# Fitting a minibinder to an HD domain-containing protein

A tyrosine sits in a loop at one side of this binding site, offering both an aromatic ring and a backbone that can hydrogen-bond. Nearby helices supply small and hydrophobic side chains, bordered by polar loops. The target is an HD domain-containing protein from Ralstonia solanacearum, and the binder has 86 residues. All structures and outcomes here come from computational prediction, not from measurement.

Target sequence: MKILDVYKLAASLHSGQTDTLGRPYIEHLSRVFLRVCERDGNYNQQVAALLHDAIEDGKGTAGELLQAGVPAAAVALVMVLTKDQQQSYLEYVVGVKAYPEAVLVKRCDLEDNS

Starting binder: MLSEEEEEEEGRKKNKKAYKEVDRLIKEAEELGSNELVRDLALLRRYISSRLLFNSTIGEEKAEKFREVIKALKKAVKKLAKKKKQ

Computed backbone of the complex, before any changes:
């Protein structure tokens, strides 16, 4: 699956969603993706940057991402980056740190949210 | 119907089962010489282990949500094993 196809998927899943400033949500995802690229993130990290909120925001499931052609390793990153309501913040952070490839994506996400 | 206590214990068993399944797949991927599958499976094993650290229903639920990802990785290992036999 090419990065352009992943971008289109993310744009479709978040269609009509806006950030707190009323801008299209795909713009946030694109900035996180670019930060990951600037830091030499691998393909799975680039994919996860575009899709990291799809499950958290209820726009897709892990099964839907797999069916669309997203590699299992990239879906795993998205799942790790998704905090569910049953996780404490500490448990979430421990999980992210236990999955080192997720750390870069999370750092890029936090920098965009600053 | 399961009690709250039985549901929590069942969740812990599922997390341990998921850990053992991933660990077995790592060994198969190592024998097949796939450094990429070993890396991906090892990352998933570490994540499941972090959930076991908290040893709660919350810890078990995330491992269960990885069910489809574990299936996809298992299929990748099986596909590689078939290719190598040919």
């Amino acid at each position: 699956m090419k990065i352009l196809d992943v971008y289109k998927l993310a744009a479709s899943l978040h269609s009509g969603q806006t950030d707190t400033l009323g801008r299209p949500y795909i713009e946030h995802l694109s900035r996180v993706f670019l930060r990951v690229c600037e830091r030499d993130g691998n393909y799975n990290q680039q994919v996860a940057a575009l899709l990291h909120d799809a499950i958290e925001d209820g726009k897709g499931t892990a099964g839907e991402l797999l069916q669309a052609g997203v590699p299992a390793a990239a879906v795993a990153l998205v799942m790790v980056l998704t905090k569910d309501q049953q996780q404490s913040y500490l448990e979430y952070v421990v999980g992210v740190k236990a999955y080192p490839e997720a750390v870069l994506v999370k750092r890029c996400d936090l920098e965009d949210n600053s | 119907m399961l009690s709250e206590e039985e549901e929590e214990e069942e969740g812990r068993k599922k997390n341990k089962k998921a850990y053992k399944e991933v660990d077995r797949l790592i060994k198969e991927a190592e024998e097949l010489g796939s450094n990429e599958l070993v890396r991906d499976l090892a990352l998933l094993r570490r994540y499941i282990s972090s959930r076991l650290l908290f040893n709660s229903t919350i810890g078990e639920e995330k491992a269960e949500k990885f069910r489809e990802v574990i299936k996809a990785l298992k299929k990748a290992v099986k596909k590689l094993a078939k290719k190598k036999k040919q």

The binder meets the target through helix 2, helix 3 and the loop between them. Every substitution is in the binder, and each round is built on and compared with the best design so far.

## Round 1: L43Q and Y47F

Predicted affinity decreases with L43Q and Y47F. In helix 2, Leu43 starts against the target's Tyr99, Pro100 and Glu101, and Tyr47 against its Val80, Gly95 and Tyr99. The variant cannot be placed reliably. A polar amide at 43 or the missing hydroxyl at 47 could be responsible.

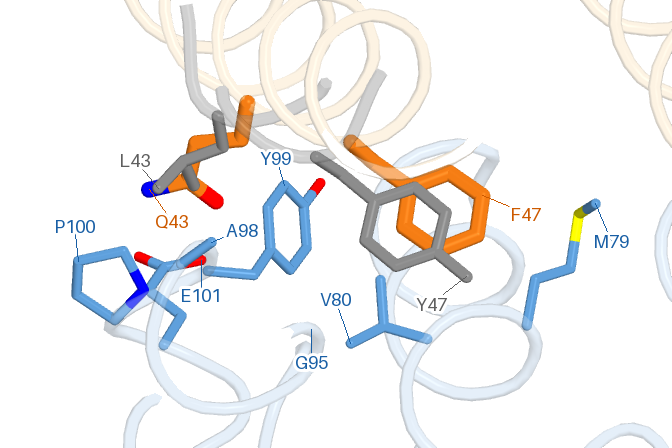
Y47F and L43Q near the target's Val80, Tyr99 and Glu101, with old side chains gray, new ones orange and target residues blue. Throughout, dashed lines are the polar contacts of just the one model drawn; the discussion ignores those that don't recur across predictions.

## Round 2: L43I and K65V

L43I with K65V is predicted to be very harmful, leaving the binding mode uncertain. Leu43 normally adjoins the target's Tyr99, while Lys65, in helix 3, lies along the target's Met79. Both replacements branch close to the backbone, which may suit these helical positions poorly.

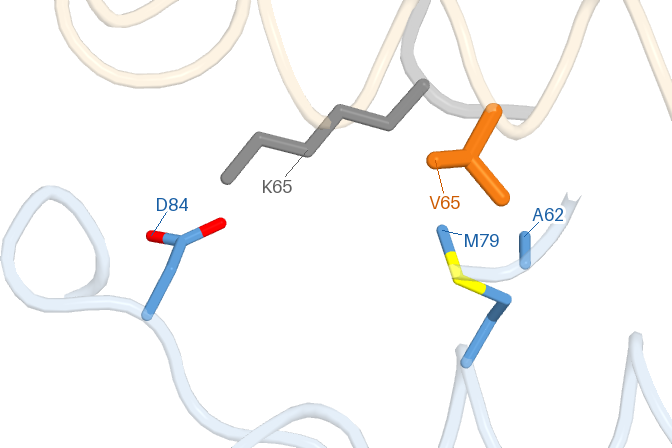
K65V, laid onto the earlier pose, near the target's Ala62, Met79 and Asp84.

## Round 3: K62M and K65G

The design carrying K62M and K65G is expected to be a stronger binder. Lys62, in helix 3, hydrogen-bonds to the target's Gln87 and the backbone of its Met79 and Thr82. Methionine instead nestles against Met79, Thr82 and Asp84, while Gly65 only grazes the target. The binder's Ser56 gains a hydrogen bond to the target's Glu91, though its Glu68 loses one to the target's Gly63.

Uncharged packing may suit this spot, but neither substitution is tested alone. Both are carried forward.

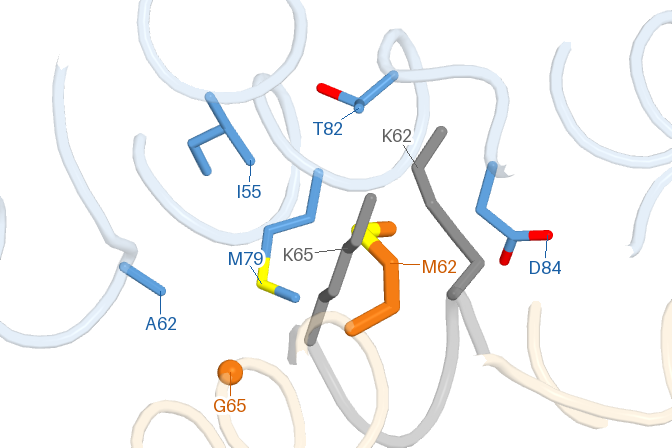
K62M and K65G near the target's Met79, Thr82 and Asp84, with the old binder laid onto the new pose.

## Round 4: M62K and G65A

With M62K and G65A, predicted affinity decreases sharply, and no dependable pose emerges. Lysine returns a charge to where methionine meets the target's Met79, and alanine adds a methyl group nearby. The starting design docks with lysine at both positions, so neither charge nor bulk alone explains the result.

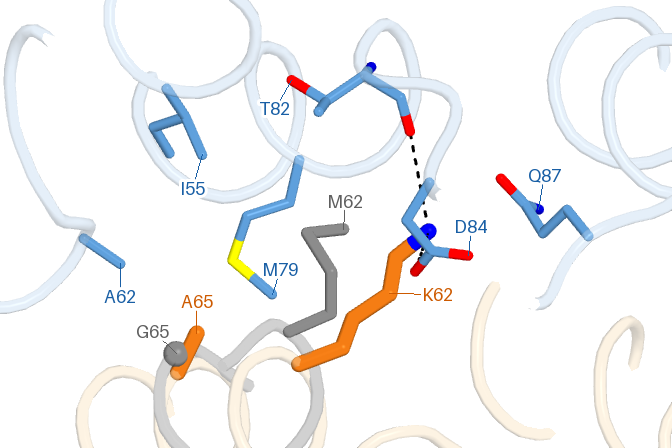
M62K and G65A near the target's Met79, Thr82, Asp84 and Gln87.

## Round 5: R46F and F66P

R46F and F66P give what is expected to be a much weaker binder, with no trustworthy placement. Arg46, in helix 2, hydrogen-bonds to the backbone of the target's Ala98, which a phenyl ring cannot do. Phe66 rests against the target's Met79, and proline there probably disrupts helix 3.

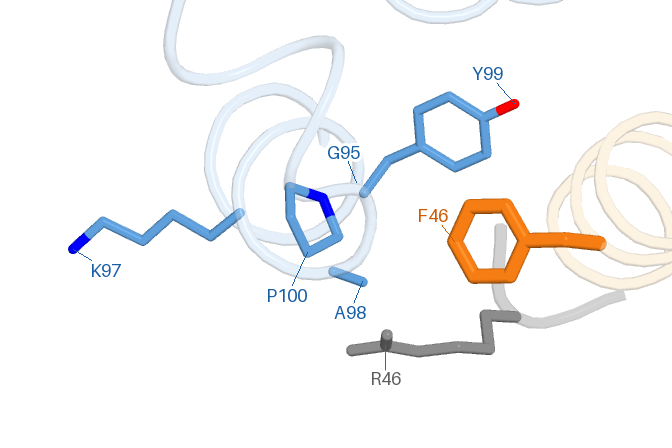
R46F near the target's Ala98, Tyr99 and Pro100.

## Round 6: Y47H and E68D

Together, Y47H and E68D are predicted to be strongly harmful. Tyr47 covers the target's Val80 and Gly95, whereas histidine only brushes Gly95. Position 68, in helix 3, makes marginal contact before and after. The binder shifts and loses its Ser56 hydrogen bond, suggesting that the smaller, more polar ring supports helix 2 less well.

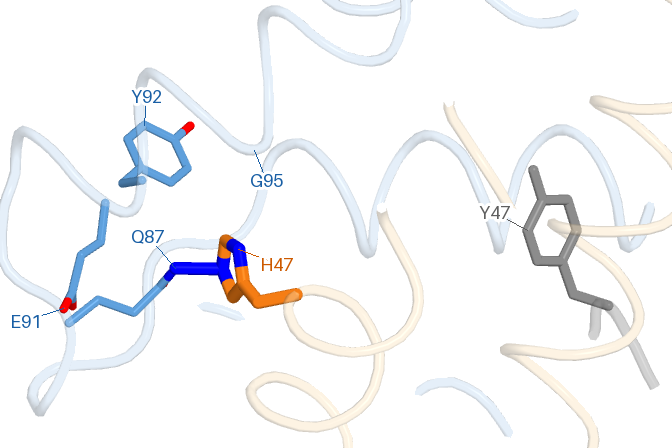
Y47H near the target's Glu91, Tyr92 and Gly95, with the old binder laid onto the new pose.

## Round 7: F66L and V69Y

Predicted affinity decreases greatly after F66L and V69Y, and the docking becomes uncertain. In helix 3, Phe66 meets the target's Met79, and Val69 fits against its Ala72, Val75 and Ala76. Tyrosine may be too large for that close approach between helices, though the pairing leaves the cause open.

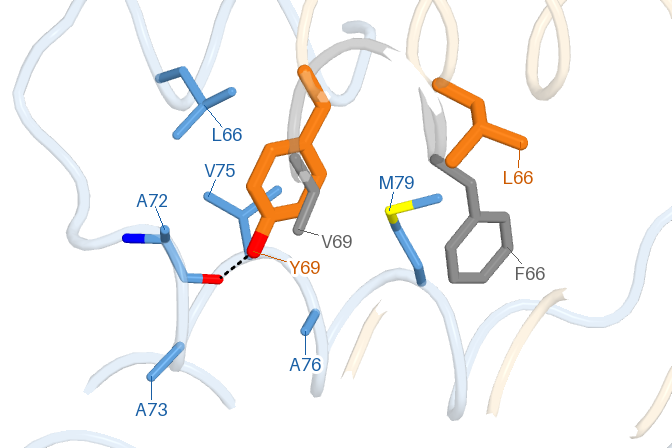
V69Y and F66L near the target's Ala72, Val75, Ala76 and Met79.

## Round 8: L43F and L44V

The L43F and L44V variant is expected to be a weaker binder. Leu43 touches the target's Tyr99 and Glu101, while phenylalanine keeps Tyr99 and reaches the hydrophobic Ala76, Leu77 and Val80. The binder's position 44 stays peripheral, but its Arg46 loses packing against the target's Ala98 and Pro100. The ring's broader contact does not explain the decline; valine's poorer fit to helical geometry might contribute.

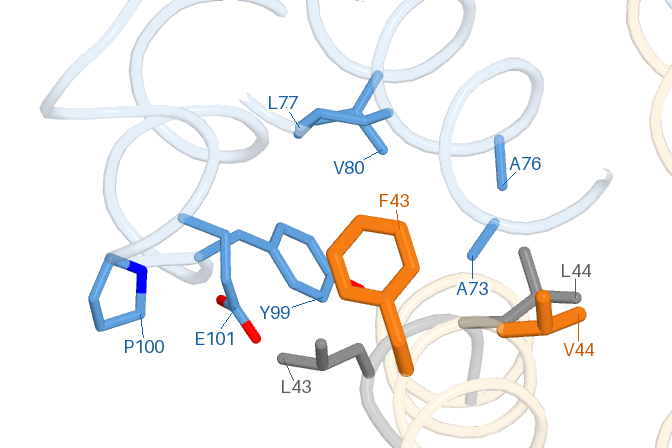
L43F and L44V near the target's Ala76, Leu77, Val80 and Tyr99.

## Round 9: L43V and F54H

L43V plus F54H is predicted to be very harmful. Val43 stays beside the target's Tyr99, with a backbone hydrogen bond, but no longer reaches Glu101. Phe54, late in helix 2, lies across the target's Leu90, Glu91 and Val94, whereas histidine finds no lasting contact. Losing that hydrophobic cover is a plausible cause.

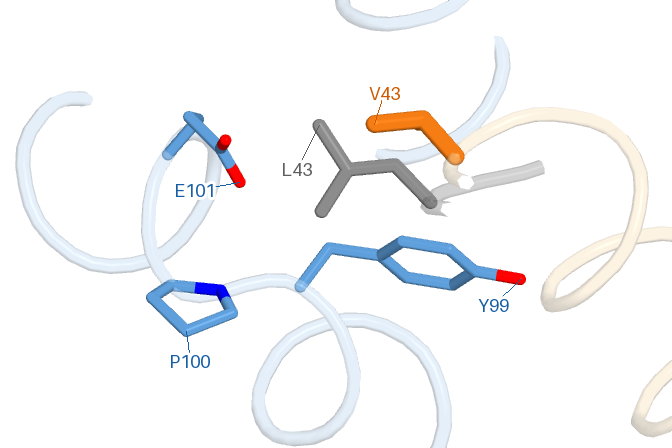
L43V near the target's Tyr99, Pro100 and Glu101.

## Round 10: R39F and E68I

R39F and E68I bring a large decrease in predicted affinity, with no reliable pose. Arg39, in helix 2, forms a salt bridge with the target's Glu101, and the binder's Glu68 skims the site's edge. Both charges give way to hydrophobic groups, and the missing ion pair may matter.

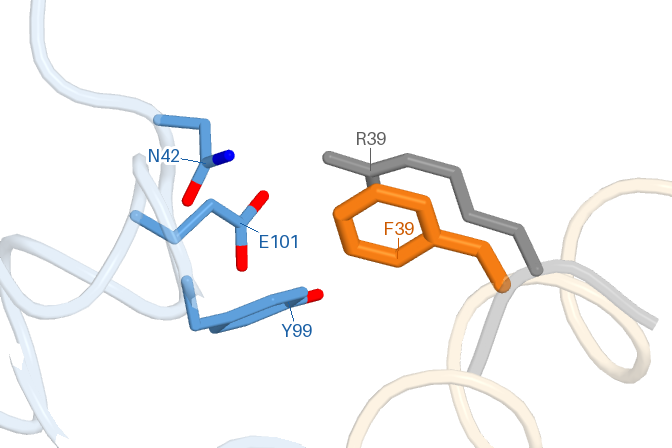
R39F near the target's Asn42, Tyr99 and Glu101.

## Round 11: L43F and S50I

With L43F and S50I, the design is expected to be a much stronger binder. Phe43 again extends beyond leucine's reach to the target's Ala76, Leu77 and Val80, and the binder's backbone at 43 and 47 hydrogen-bonds to the target's Tyr99. In helix 2, Ser50 makes only glancing contact, but isoleucine settles onto the target's Gly95, where the absence of a side chain leaves room.

The contrast with round 8 shows that the accompanying substitution matters, without establishing what Phe43 achieves alone. Both substitutions are kept.

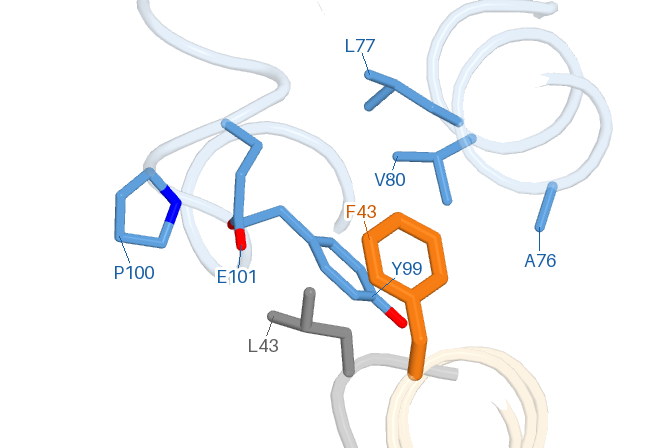
L43F near the target's Ala76, Leu77, Val80 and Tyr99.

## Round 12: E7R and F66L

Predicted affinity increases with E7R and F66L, and both are carried forward. Position 7, in helix 1, has no steady target contact with either side chain. Leu66 touches the target's Met79 more lightly than phenylalanine does, while the binder's Tyr47 now reaches Met79 and its Thr57 hydrogen-bonds to the target's Gln86.

The smaller residue may let its neighbors settle, although a charge effect from Arg7 remains possible. This result also casts suspicion on V69Y in round 7.

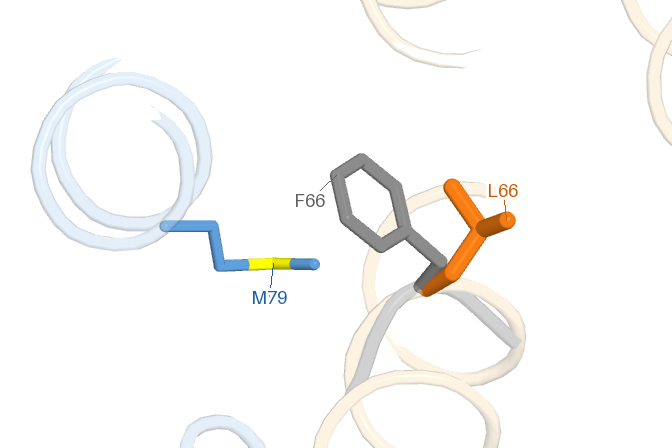
F66L near the target's Met79.

## Round 13: F54R and G65L

The combination of F54R and G65L is predicted to be highly harmful, and its pose is unresolved. Arginine puts a charge where Phe54 covers the target's Leu90 and Val94, and the nearby Glu91 apparently does not compensate. Leucine may also fit poorly where Gly65 passes the target's Ala62 and Met79.

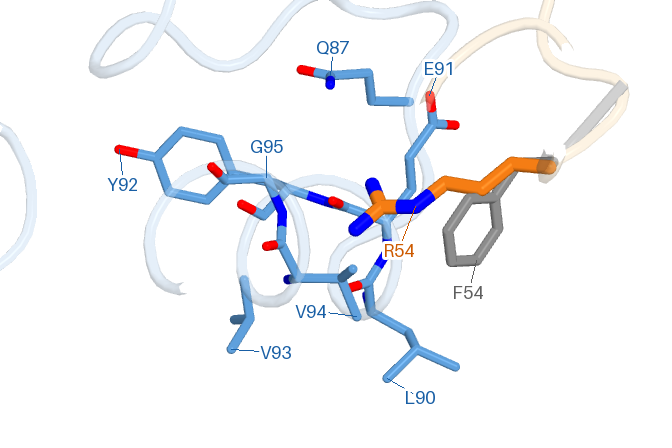
F54R, laid onto the earlier pose, near the target's Leu90, Glu91 and Val94.

## Round 14: Y47E and M62I

Y47E and M62I yield what is expected to be a far weaker binder that cannot be docked with confidence. Glutamate replaces a ring lying against the target's Met79 and Val80, where burying a charge would be costly. Isoleucine may lack the reach of Met62 toward the target's Thr82 and Asp84.

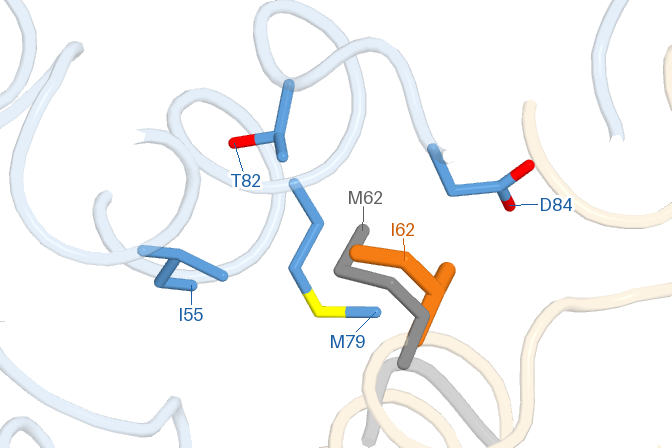
M62I near the target's Met79, Thr82 and Asp84.

## Round 15: E61R and L73F

For E61R with L73F, predicted affinity decreases. In helix 3, Glu61 hardly meets the target, whereas arginine hydrogen-bonds to the backbone of the target's Ile55. Phe73 keeps leucine's contact with the target's Ala72 and adds Ala73. The binder's Thr57 loses its hydrogen bond to the target's Gln86, but the contacts give no clear explanation.

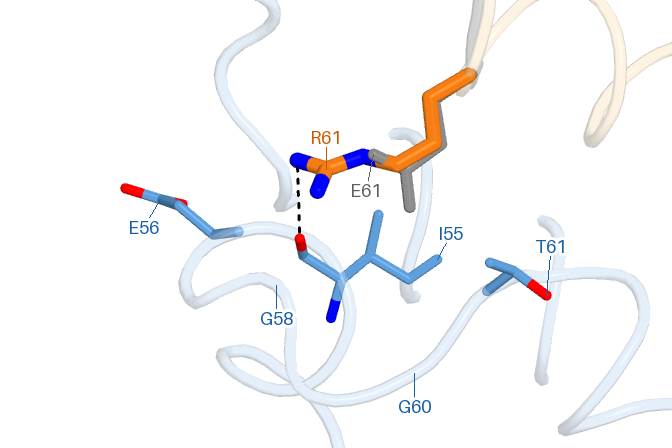
E61R near the target's Ile55, Gly60 and Thr61.

## Round 16: F43R and F54I

F43R and F54I are predicted to be very harmful as a pair. Arg43 forms a salt bridge with the target's Glu101 but abandons its Ala76, Leu77 and Val80. Ile54 retains the target's Glu91 and Val94 but loses Leu90, and the binder's Tyr47 loses its backbone hydrogen bond. The new ion pair seems a poor exchange for this aromatic packing.

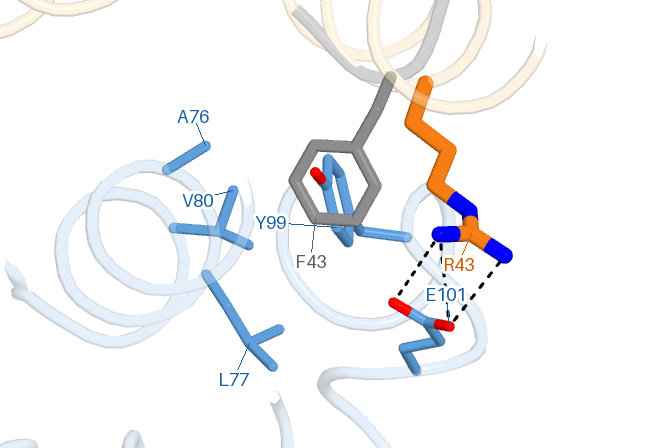
F43R near the target's Ala76, Leu77, Val80, Tyr99 and Glu101.

## What this target wants from a binder

The best design overall comes from round 12 and carries E7R, L43F, S50I, K62M, K65G and F66L. It has a confidently modelled interface and is expected to be a much stronger binder than the starting design.

Final binder: MLSEEEREEEGRKKNKKAYKEVDRLIKEAEELGSNELVRDLAFLRRYISIRLLFNSTIGEEMAEGLREVIKALKKAVKKLAKKKKQ

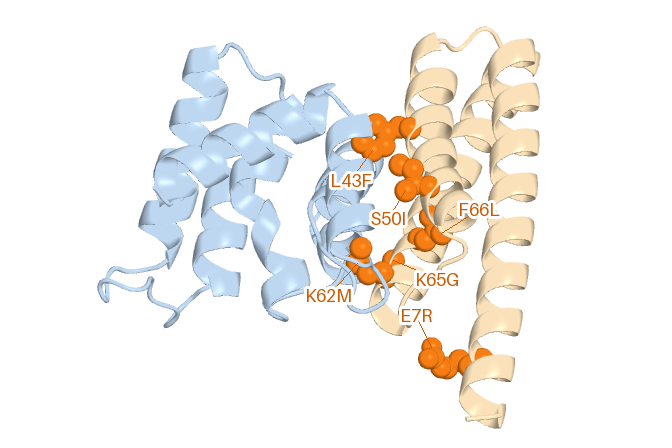
The final complex, with the target pale blue, the binder pale orange and side chains that differ from the start as orange spheres.

Because the substitutions come in pairs, individual preferences remain inferences. The predictions favor a hydrophobic stripe along the binder's helix 2: Phe43 between the target's Ala76, Leu77, Val80 and Tyr99, Tyr47 against its Met79 and Val80, Ile50 over its Gly95, and Phe54 across its Leu90 and Val94. On helix 3, they favor flexible, uncharged Met62 and glycine at 65 near the target's Met79, leucine at 66 and compact Val69.

Polar contacts frame this core. The binder's Arg46 hydrogen-bonds to the backbone of the target's Ala98, its Arg51 forms salt bridges with the target's Asp84 and Glu91, and its loop residues Ser56, Thr57 and Gly59 hydrogen-bond to the target's Glu91, Gln86 and Asp84, respectively.

The predictions argue against charged or smaller polar replacements at binder positions 43, 47 and 54, proline within helix 3 and a bulky ring at 69. They favor preserving the hydrophobic stripe over trading it for a new salt bridge.